# Nanobody changes against a DUF1579 domain-containing protein

The target is a DUF1579 domain-containing protein from Sphingomonadales.

Target sequence: MNDPLDLNGVWYGRYDSRVEPQDNSFIALIEELGGALSGTISEPDGDGGIRRATISGRRTGQALYFVKQYSGLWTHAVQYSGRVDGEGLVVSGTWNLDWLTGGFEMQREKFSEEELEEDFEVEVVEPINLI

Starting nanobody (numbered sequentially, not by an antibody scheme): QVQLVESGGGSVQAGGSLRLSCAASGSTSSLIMMAWFRQAPGKGREGVAVILLIIRYRDAVKGRFTISQDNAKNTLYLQMNSLKPEDTAMYYCAAQSFSTFTPSGTLSERMAYWGQGTQVTVSS

A model of the two together, with the target as the first chain:
Amino acid sequence: MNDPLDLNGVWYGRYDSRVEPQDNSFIALIEELGGALSGTISEPDGDGGIRRATISGRRTGQALYFVKQYSGLWTHAVQYSGRVDGEGLVVSGTWNLDWLTGGFEMQREKFSEEELEEDFEVEVVEPINLI
Amino acid sequence: QVQLVESGGGSVQAGGSLRLSCAASGSTSSLIMMAWFRQAPGKGREGVAVILLIIRYRDAVKGRFTISQDNAKNTLYLQMNSLKPEDTAMYYCAAQSFSTFTPSGTLSERMAYWGQGTQVTVSS
């Protein structure tokens, strides 16, 4: 409808890390308004649960930056810098936490209009525990 | 492992309402996506509604059906209003966990767990 590069939506991503065990995937719900980014990230917790973070940042053109702020047991913040591709489908870049750095990539979740239509008036479903 | 059990199906006249329930048990804390599917006789199974941080509906049910979940009860619901004969189908609950999640494939191919189904029949 609007800017094809805006980051509104659900994103599936992965980041690399050489200091943590496996399962560096995440799912993000991102809102963008006037270039300002906000949203939430959900990641697998090693105990079979979900750990959560919020994000805030900005996008200008294809360039974007956001801070991922963990809550709950983890409380640190991770800086992300990246670029969205020209089709608005993939973001790739780097993350930084103090002296640690690595890559990340996330791709837009999409469903065909022939099977489902997105409900644009949806609130984020944020259970304390997903079912 | 996760088990899904649907209930709430039945027969109603066109214009009526039904509420389907899907009780989830087992290792449910890692579930990140839940959905309702349906399959009419002689047709393929099709997605009806899905929750993956946001909710999406098949066009044919938008405005009439509402998906929701109650995490305290580990239960997914499908409220079906203004039912039409073409909604007649076996309805299935499905779910996916973080560990097996993938962004590729059809919605049904992306589900790891399935219930046995509950029949909904809408007469004219």
């Amino acid at each position: 409808m609007n800017d094809p590069l805006d980051l509104n939506g659900v994103w599936y991503g992965r980041y690399d890390s050489r200091v943590e065990p496996q399962d560096n995937s995440f799912i993000a719900l991102i809102e963008e308004l006037g270039g300002a980014l906000s949203g939430t990230i959900s990641e697998p917790d090693g105990d079979g649960g979900i750990r959560r973070a919020t994000i805030s940042g900005r996008r200008t053109g294809q360039a974007l930056y956001f801070v991922k702020q963990y809550s709950g047991l983890w409380t640190h913040a991770v800086q992300y810098s990246g670029r969205v591709d020209g089709e608005g489908l993939v973001v790739s870049g780097t993350w930084n936490l103090d002296w640690l750095t690595g890559g990340f990539e996330m791709q837009r979740e999409k469903f065909s209009e022939e099977e489902l239509e997105e409900d644009f008036e949806v609130e984020v479903v944020e259970p304390i525990n997903l079912i | 492992q996760v088990q899904l059990v649907e209930s709430g199906g039945g027969s109603v006249q066109a214009g009526g309402s039904l509420r389907l329930s899907c009780a989830a048990s087992g290792s449910t804390s890692s579930l990140i996506m839940m959905a309702w599917f349906r399959q009419a006789p002689g047709k393929g199974r099709e997605g009806v509604a899905v929750i993956l941080l946001i909710i999406r509906y098949r066009d044919a049910v938008k405005g009439r059906f509402t998906i929701s979940q109650d995490n305290a009860k580990n239960t997914l619901y499908l409220q079906m209003n203004s039912l039409k004969p073409e909604d007649t189908a076996m309805y299935y609950c499905a779910a996916q966990s973080f560990s097996t999640f993938t962004p590729s494939g059809t919605l049904s191919e992306r589900m790891a767990y399935w219930g046995q189904g509950t029949q909904v029949t809408v007469s004219s």

All structures and binding effects described here are computed predictions, not experimental measurements.

## Round 1: R58S + F98Y

Binder Arg58 in CDR2 grazes target Glu115, Leu116 and Glu117, while Phe98 in CDR3 lies against a broad target patch including Ile27, Pro44 and Ile50. The binder with R58S + F98Y is a far weaker predicted hit than the starting design, which remains the running best. No reliable pose emerges, and the loss cannot be assigned to either change.

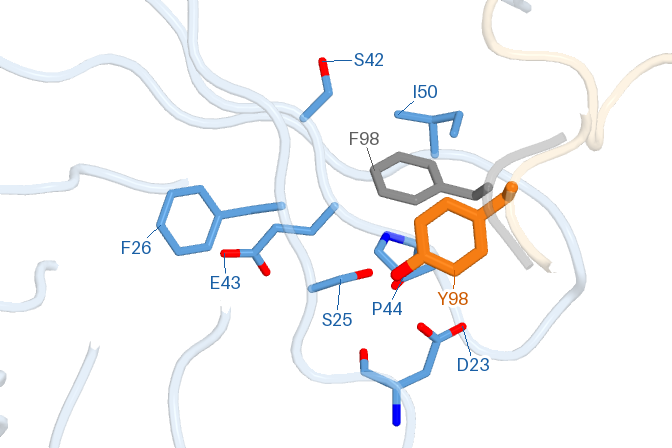
F98Y is overlaid on the earlier pose near target Ser25, Pro44 and Ile50, with the old side chain gray, the new one orange and target residues blue. Dashes in these pictures mark polar contacts in a single prediction; some don't hold up in repeat predictions, and the text doesn't count them.

## Round 2: R58E + F101L + R110E

Binder Arg58 borders target glutamates; in CDR3, Phe101 contacts target Tyr12 and Ile27, and Arg110 forms a salt bridge with target Glu109. With these changes, predicted affinity falls sharply, and none is kept. The pose is uncertain. Repulsion between the new glutamates and the acidic target surface is plausible, although losing the aromatic ring may also matter.

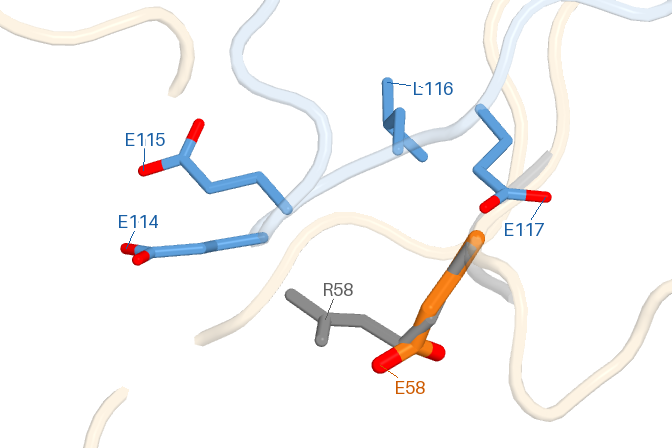
R58E is overlaid on the earlier pose beside target Glu114, Glu115 and Glu117.

## Round 3: S29Y

Binder Ser29 hydrogen-bonds to the backbone of target Gly48. The CDR1 change S29Y leaves predicted binding about as it is and is not adopted. Tyr29 rests against Gly48, and binder Phe98 loses contact with target Ser25. The new packing may offset the lost interactions.

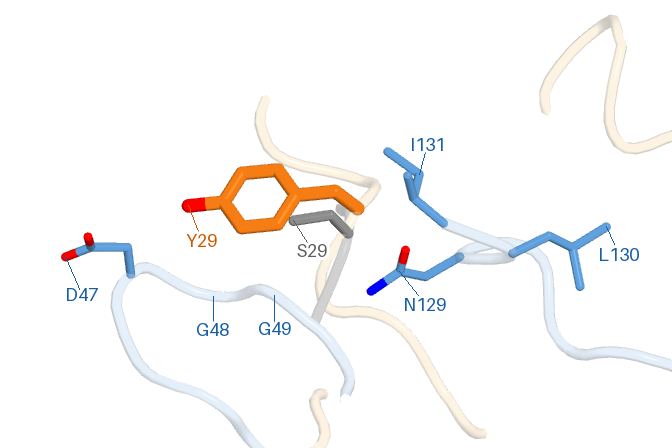
S29Y is shown with target Asp47, Gly48 and Asn129.

## Round 4: M34L

Binder Met34 in CDR1 has no persistent target contact. M34L amounts to a neutral change for predicted binding, so methionine stays. Leu34 also lacks a steady partner, which probably explains the tolerance. Elsewhere, binder Lys62 gains a salt bridge with target Asp119, without evident benefit.

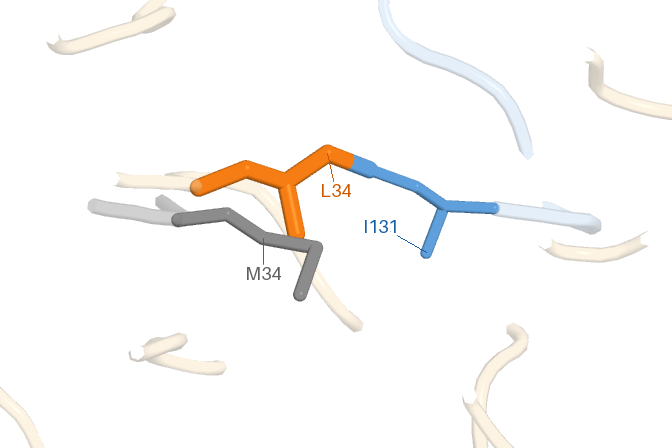
M34L is shown with target Ile131.

## Round 5: I32L + Y57V

Binder Ile32 in CDR1 touches target Ile27 and Leu130, and Tyr57 in CDR2 shares a backbone hydrogen bond with target Glu117. The binder with I32L + Y57V is a weaker predicted hit than the running best and is dropped. It has no dependable pose, so the contacts do not explain the decline.

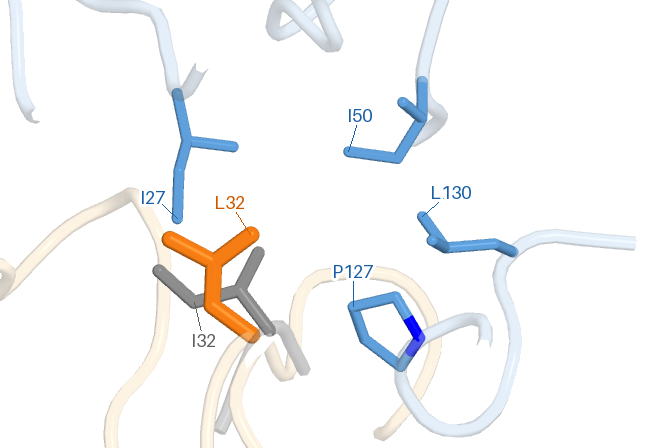
I32L appears with target Ile27, Ile50 and Leu130.

## Round 6: L52I + I55Y

In binder CDR2, Leu52 contacts target Val10 and Glu109, while Ile55 meets target Val122 and Val125 and pairs its backbone with target Asp119. When the binder is modified through L52I + I55Y, predicted affinity falls steeply, and the running best stands. The binder cannot be placed with confidence. Altered branching or the bulkier ring could disturb the fit of CDR2.

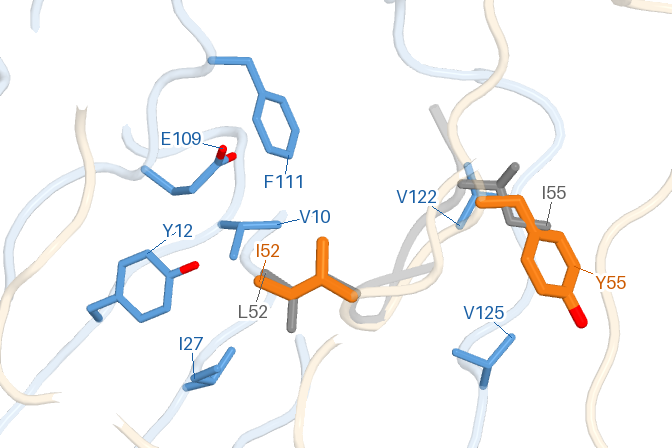
L52I + I55Y appears with target Val10, Glu109, Val122 and Val125.

## Round 7: F98G

Binder Phe98 covers target Ser25 to Ile27, Ser42 to Pro44, and Ile50. The CDR3 change F98G greatly weakens predicted binding and is discarded. No convincing complex results. Glycine removes the side chain and loosens the backbone, probably leaving this partly hydrophobic patch uncovered.

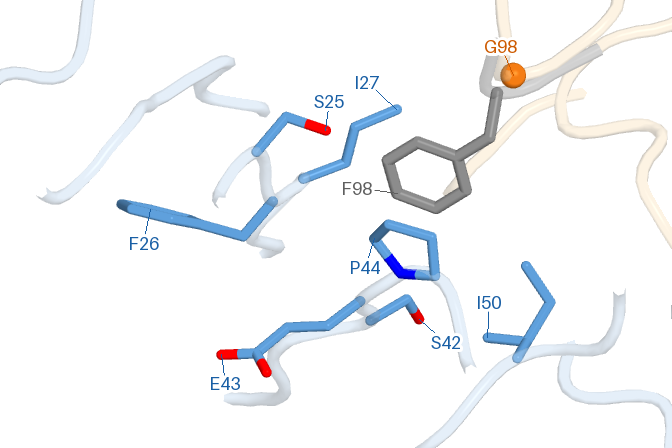
F98G is overlaid on the earlier pose near target Ile27, Pro44 and Ile50.

## Round 8: I54T + P103A

Binder Ile54 in CDR2 sits against target Val10, Leu29 and Glu118, and Pro103 in CDR3 against target Tyr12 and Gln107. The pair is a downgrade to predicted binding and is not retained. The pose is unresolved. Threonine reduces nonpolar surface and alanine removes proline's rigidity, so either could contribute.

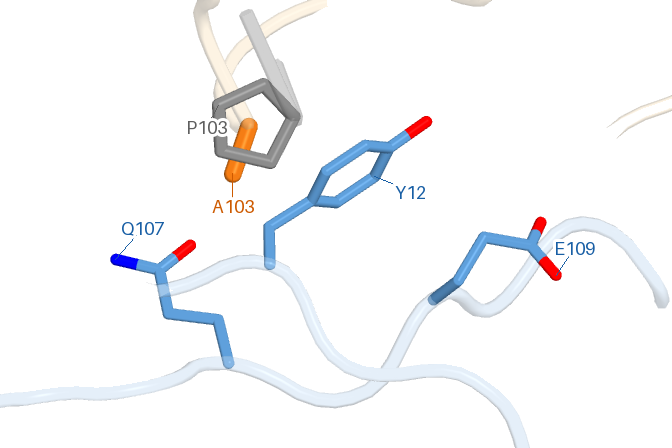
P103A is shown with target Tyr12, Gln107 and Glu109.

## Round 9: R56Y

Binder Arg56 in CDR2 lies against target Phe111, Glu117 and Glu118. The binder with R56Y is a stronger predicted hit and becomes the running best.

Tyr56 keeps the same partners. Binder Gln69 gains contact with target Ile128 and binder Leu107 with target Glu114, while binder Ile32 leaves target Ile27. Despite its acidic neighbours, arginine makes packing contacts here rather than salt bridges, and an aromatic ring probably does that job better beside Phe111.

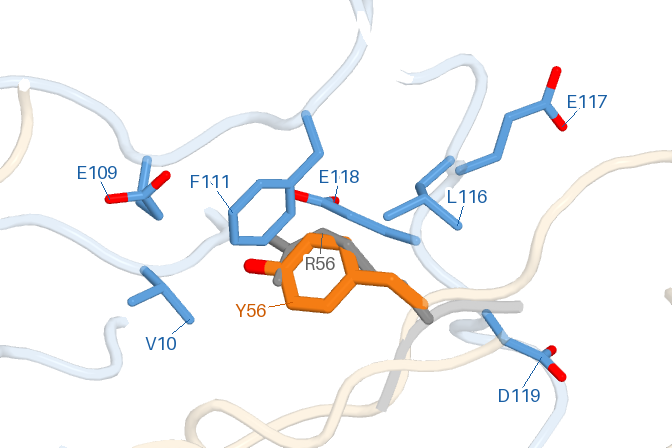
R56Y is shown with target Phe111, Glu117 and Glu118.

## Round 10: L31N

Binder Leu31 in CDR1 only brushes target Ile128. With L31N, predicted affinity falls sharply, so leucine stays. No trustworthy pose is found, and so marginal a contact does not explain the loss. Leucine may instead support the shape of the loop.

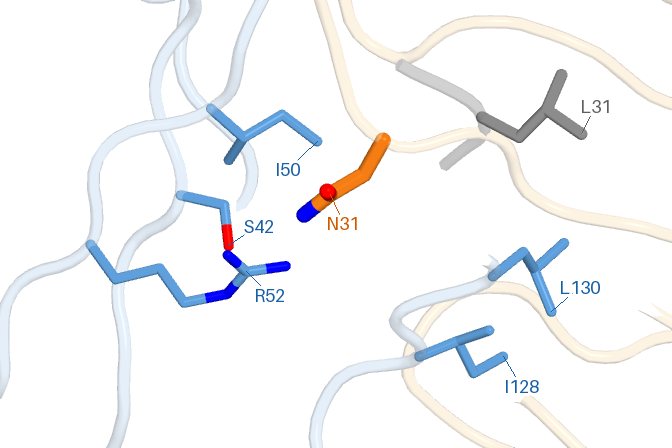
L31N is overlaid on the earlier pose near target Ile50, Ile128 and Leu130.

## Round 11: Y56K

Binder Tyr56 contacts target Phe111, Glu117 and Glu118. The CDR2 change Y56K weakens predicted binding and is set aside.

Lys56 retains only Phe111. The backbone hydrogen bonds from binder Ile55 and Tyr57 to target Asp119 and Glu117 disappear, as does the contact of binder Ile54 with target Glu118, although binder Ile32 regains target Ile27. This suggests that the ring holds CDR2 against the target strand better than a flexible, positive side chain does.

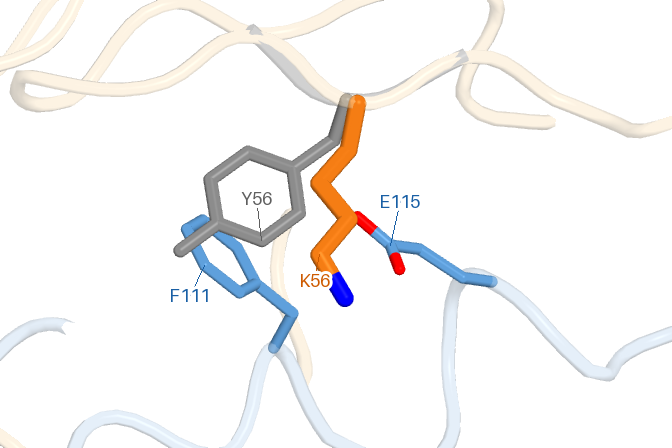
Y56K appears with target Phe111 and Glu115, with the old binder overlaid on the new pose.

## Round 12: Y56E

Glutamate replaces the same binder tyrosine, which rests on target Phe111, Glu117 and Glu118. Y56E is a large downgrade to predicted binding, and Tyr56 is retained. The variant has no reliable placement. It probably combines the loss of aromatic packing with repulsion from the target's glutamates.

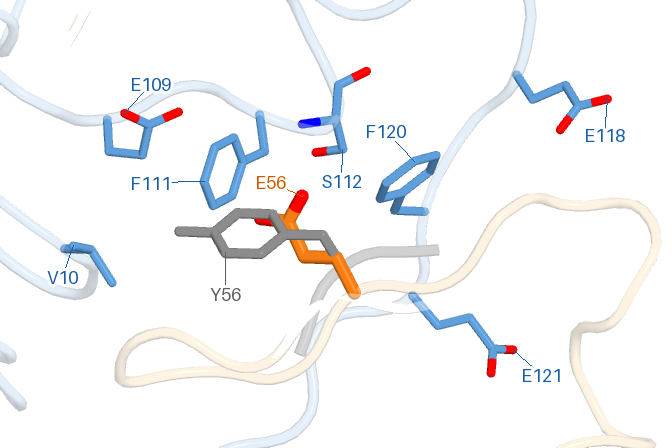
Y56E is shown with target Glu109, Phe111 and Glu118.

## Round 13: L53A

Binder Leu53 in CDR2 touches target Ile27, Leu29 and Pro127. The binder with L53A is a far weaker predicted hit than the running best and is dropped. Its pose is uncertain, but alanine is probably too short to reach these nonpolar side chains.

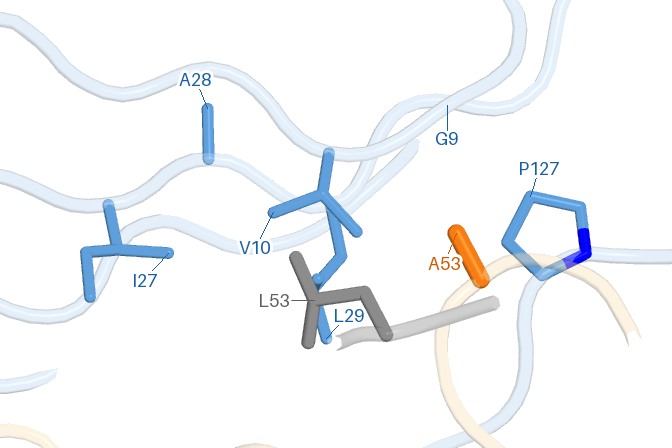
L53A is shown with target Ile27, Leu29 and Pro127.

## Round 14: S29R + L53E + D59R

Binder Ser29 in CDR1 now only skims target Gly48. In CDR2, Leu53 contacts target Ile27, Leu29 and Pro127, and Asp59 sits near the like-charged target Glu117. Through S29R + L53E + D59R, predicted affinity rises, and all three changes enter the running best.

Arg29 contacts target Asn129. Glu53 lies along target Val10, Ile27 and Leu29, hydrogen-bonds to target Ser42, forms a salt bridge with target Arg52 and pairs its backbone with target Val124. Arg59 makes a salt bridge with target Glu117 and a backbone hydrogen bond with target Glu115. Binder framework residue Lys62 also engages target Glu117 and Glu118, while binder Ile55 loses target Val125.

D59R plausibly turns repulsion into attraction, and glutamate at 53, unlike alanine, seems long enough to preserve packing while reaching polar partners. The individual contributions are not separated.

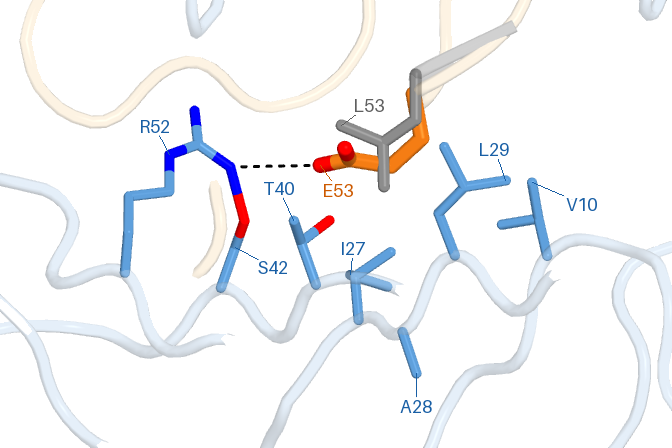
L53E is shown with target Ile27, Leu29, Ser42 and Arg52.

## Round 15: I51P

Binder Ile51 rests against target Val124. The CDR2 change I51P severely weakens predicted binding and is rejected. No clear pose emerges. Proline restricts the backbone and lacks an amide hydrogen, so it may distort the segment that presents the other CDR2 residues.

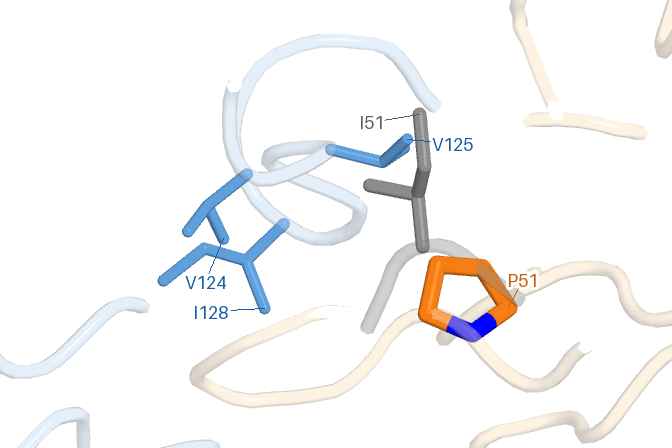
I51P appears with target Val124, Val125 and Ile128.

## Round 16: S30G + F98L

Binder Ser30 in CDR1 shares a backbone hydrogen bond with target Gly48, and Phe98 in CDR3 covers the patch around target Ile27, Pro44 and Ile50. S30G + F98L is an upgrade to predicted binding and becomes the running best.

Gly30 keeps the backbone bond. Leu98 gives up target Ser25 and Phe26 but holds the rest of the patch, and binder Glu53 loses target Val10. These contacts do not explain the gain. Leucine may fit more comfortably, or glycine may ease the CDR1 turn.

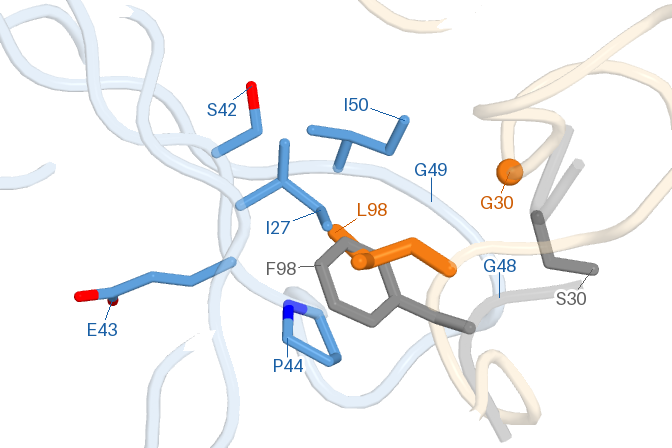
S30G + F98L appears with target Ile27, Pro44, Gly48 and Ile50.

## Round 17: L98V

Binder Leu98 in CDR3 touches target Ile27, Ser42 to Pro44, and Ile50. The binder with L98V is a weaker predicted hit than the running best, so leucine stays.

Val98 loses Ile27 and Ile50, and binder Leu52 also leaves Ile27. New hydrogen bonds link the Val98 backbone to target Ser25 and binder Asn74 to target Ile131. They apparently do not compensate for valine's shorter hydrophobic reach.

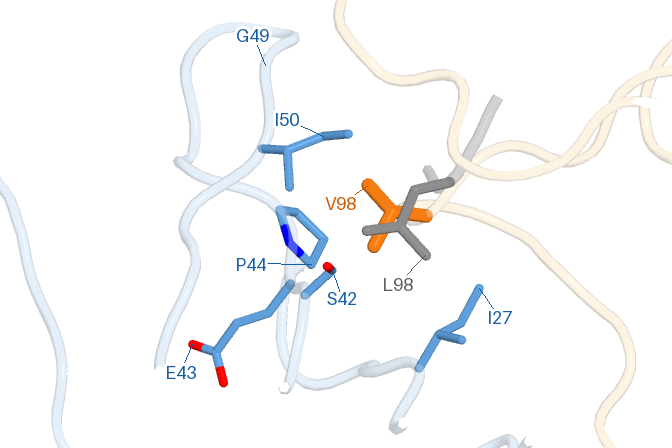
L98V is shown with target Ile27, Pro44 and Ile50.

## Round 18: M34A

Binder Met34 in CDR1 now contacts target Ile128. With M34A, predicted affinity holds roughly steady, and the running best is unchanged. Ala34 only grazes target Leu130. Binder Leu31 and Ile32 gain target Leu130 and Ile50, respectively, while binder Leu107 loses its backbone hydrogen bond to target Glu114. These shifts may cancel out.

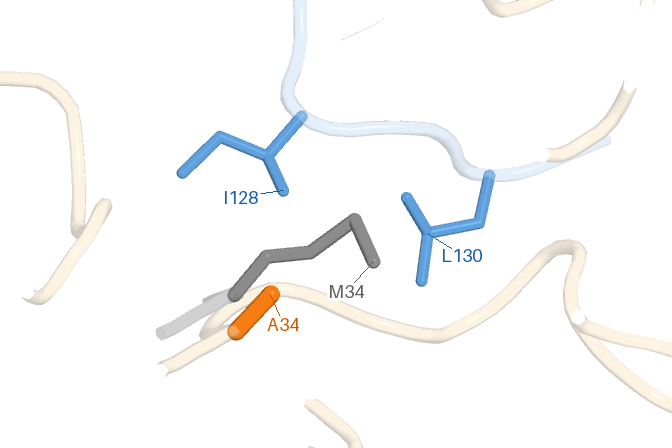
M34A is shown with target Ile128 and Leu130.

## Final design

The overall best comes from round 16 and carries S29R + S30G + L53E + R56Y + D59R + F98L. It is predicted to bind far better than the starting design, and its interface is modelled with confidence.

Final sequence: QVQLVESGGGSVQAGGSLRLSCAASGSTRGLIMMAWFRQAPGKGREGVAVILEIIYYRRAVKGRFTISQDNAKNTLYLQMNSLKPEDTAMYYCAAQSLSTFTPSGTLSERMAYWGQGTQVTVSS

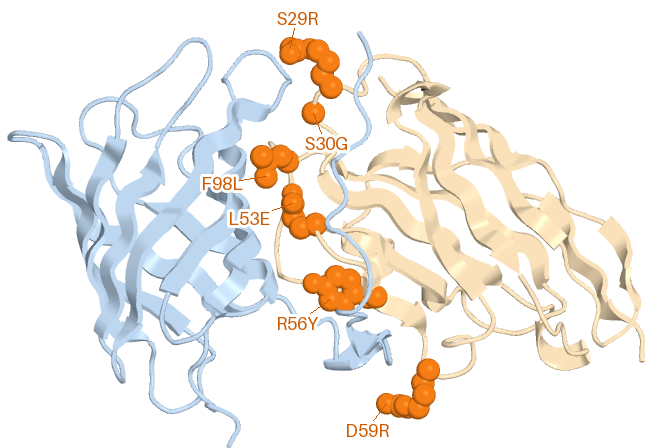
The final complex shows the target in pale blue and the binder in pale orange, with side chains that differ from the start as orange spheres.

## What the predictions favor

The predictions favor a CDR2 whose backbone at positions 55, 57 and 59 pairs with target Asp119, Glu117 and Glu115. Binder Arg58, Arg59 and Lys62 complement this acidic stretch, and binder Arg110 pairs with target Glu109. Binder position 56, beside target Phe111, prefers tyrosine to arginine, lysine or glutamate.

Nonpolar packing carries much of the remaining interface. Binder Leu52 and Ile54 meet target Val10, and binder Phe101 and Pro103 meet target Tyr12, although none is varied alone. Position 98 favors a hydrophobic side chain, such as leucine or phenylalanine, long enough to reach target Ile27 and Ile50. Position 53 also appears to need length, with leucine or glutamate accommodated; the glutamate's packing persists in the final model, whereas its salt bridge does not. Positions 29 and 34 are more permissive.

The predictions disfavor short side chains at binder positions 53 and 98, proline at 51 and asparagine at 31. They also argue against placing negative charge opposite the target's glutamate-rich stretch.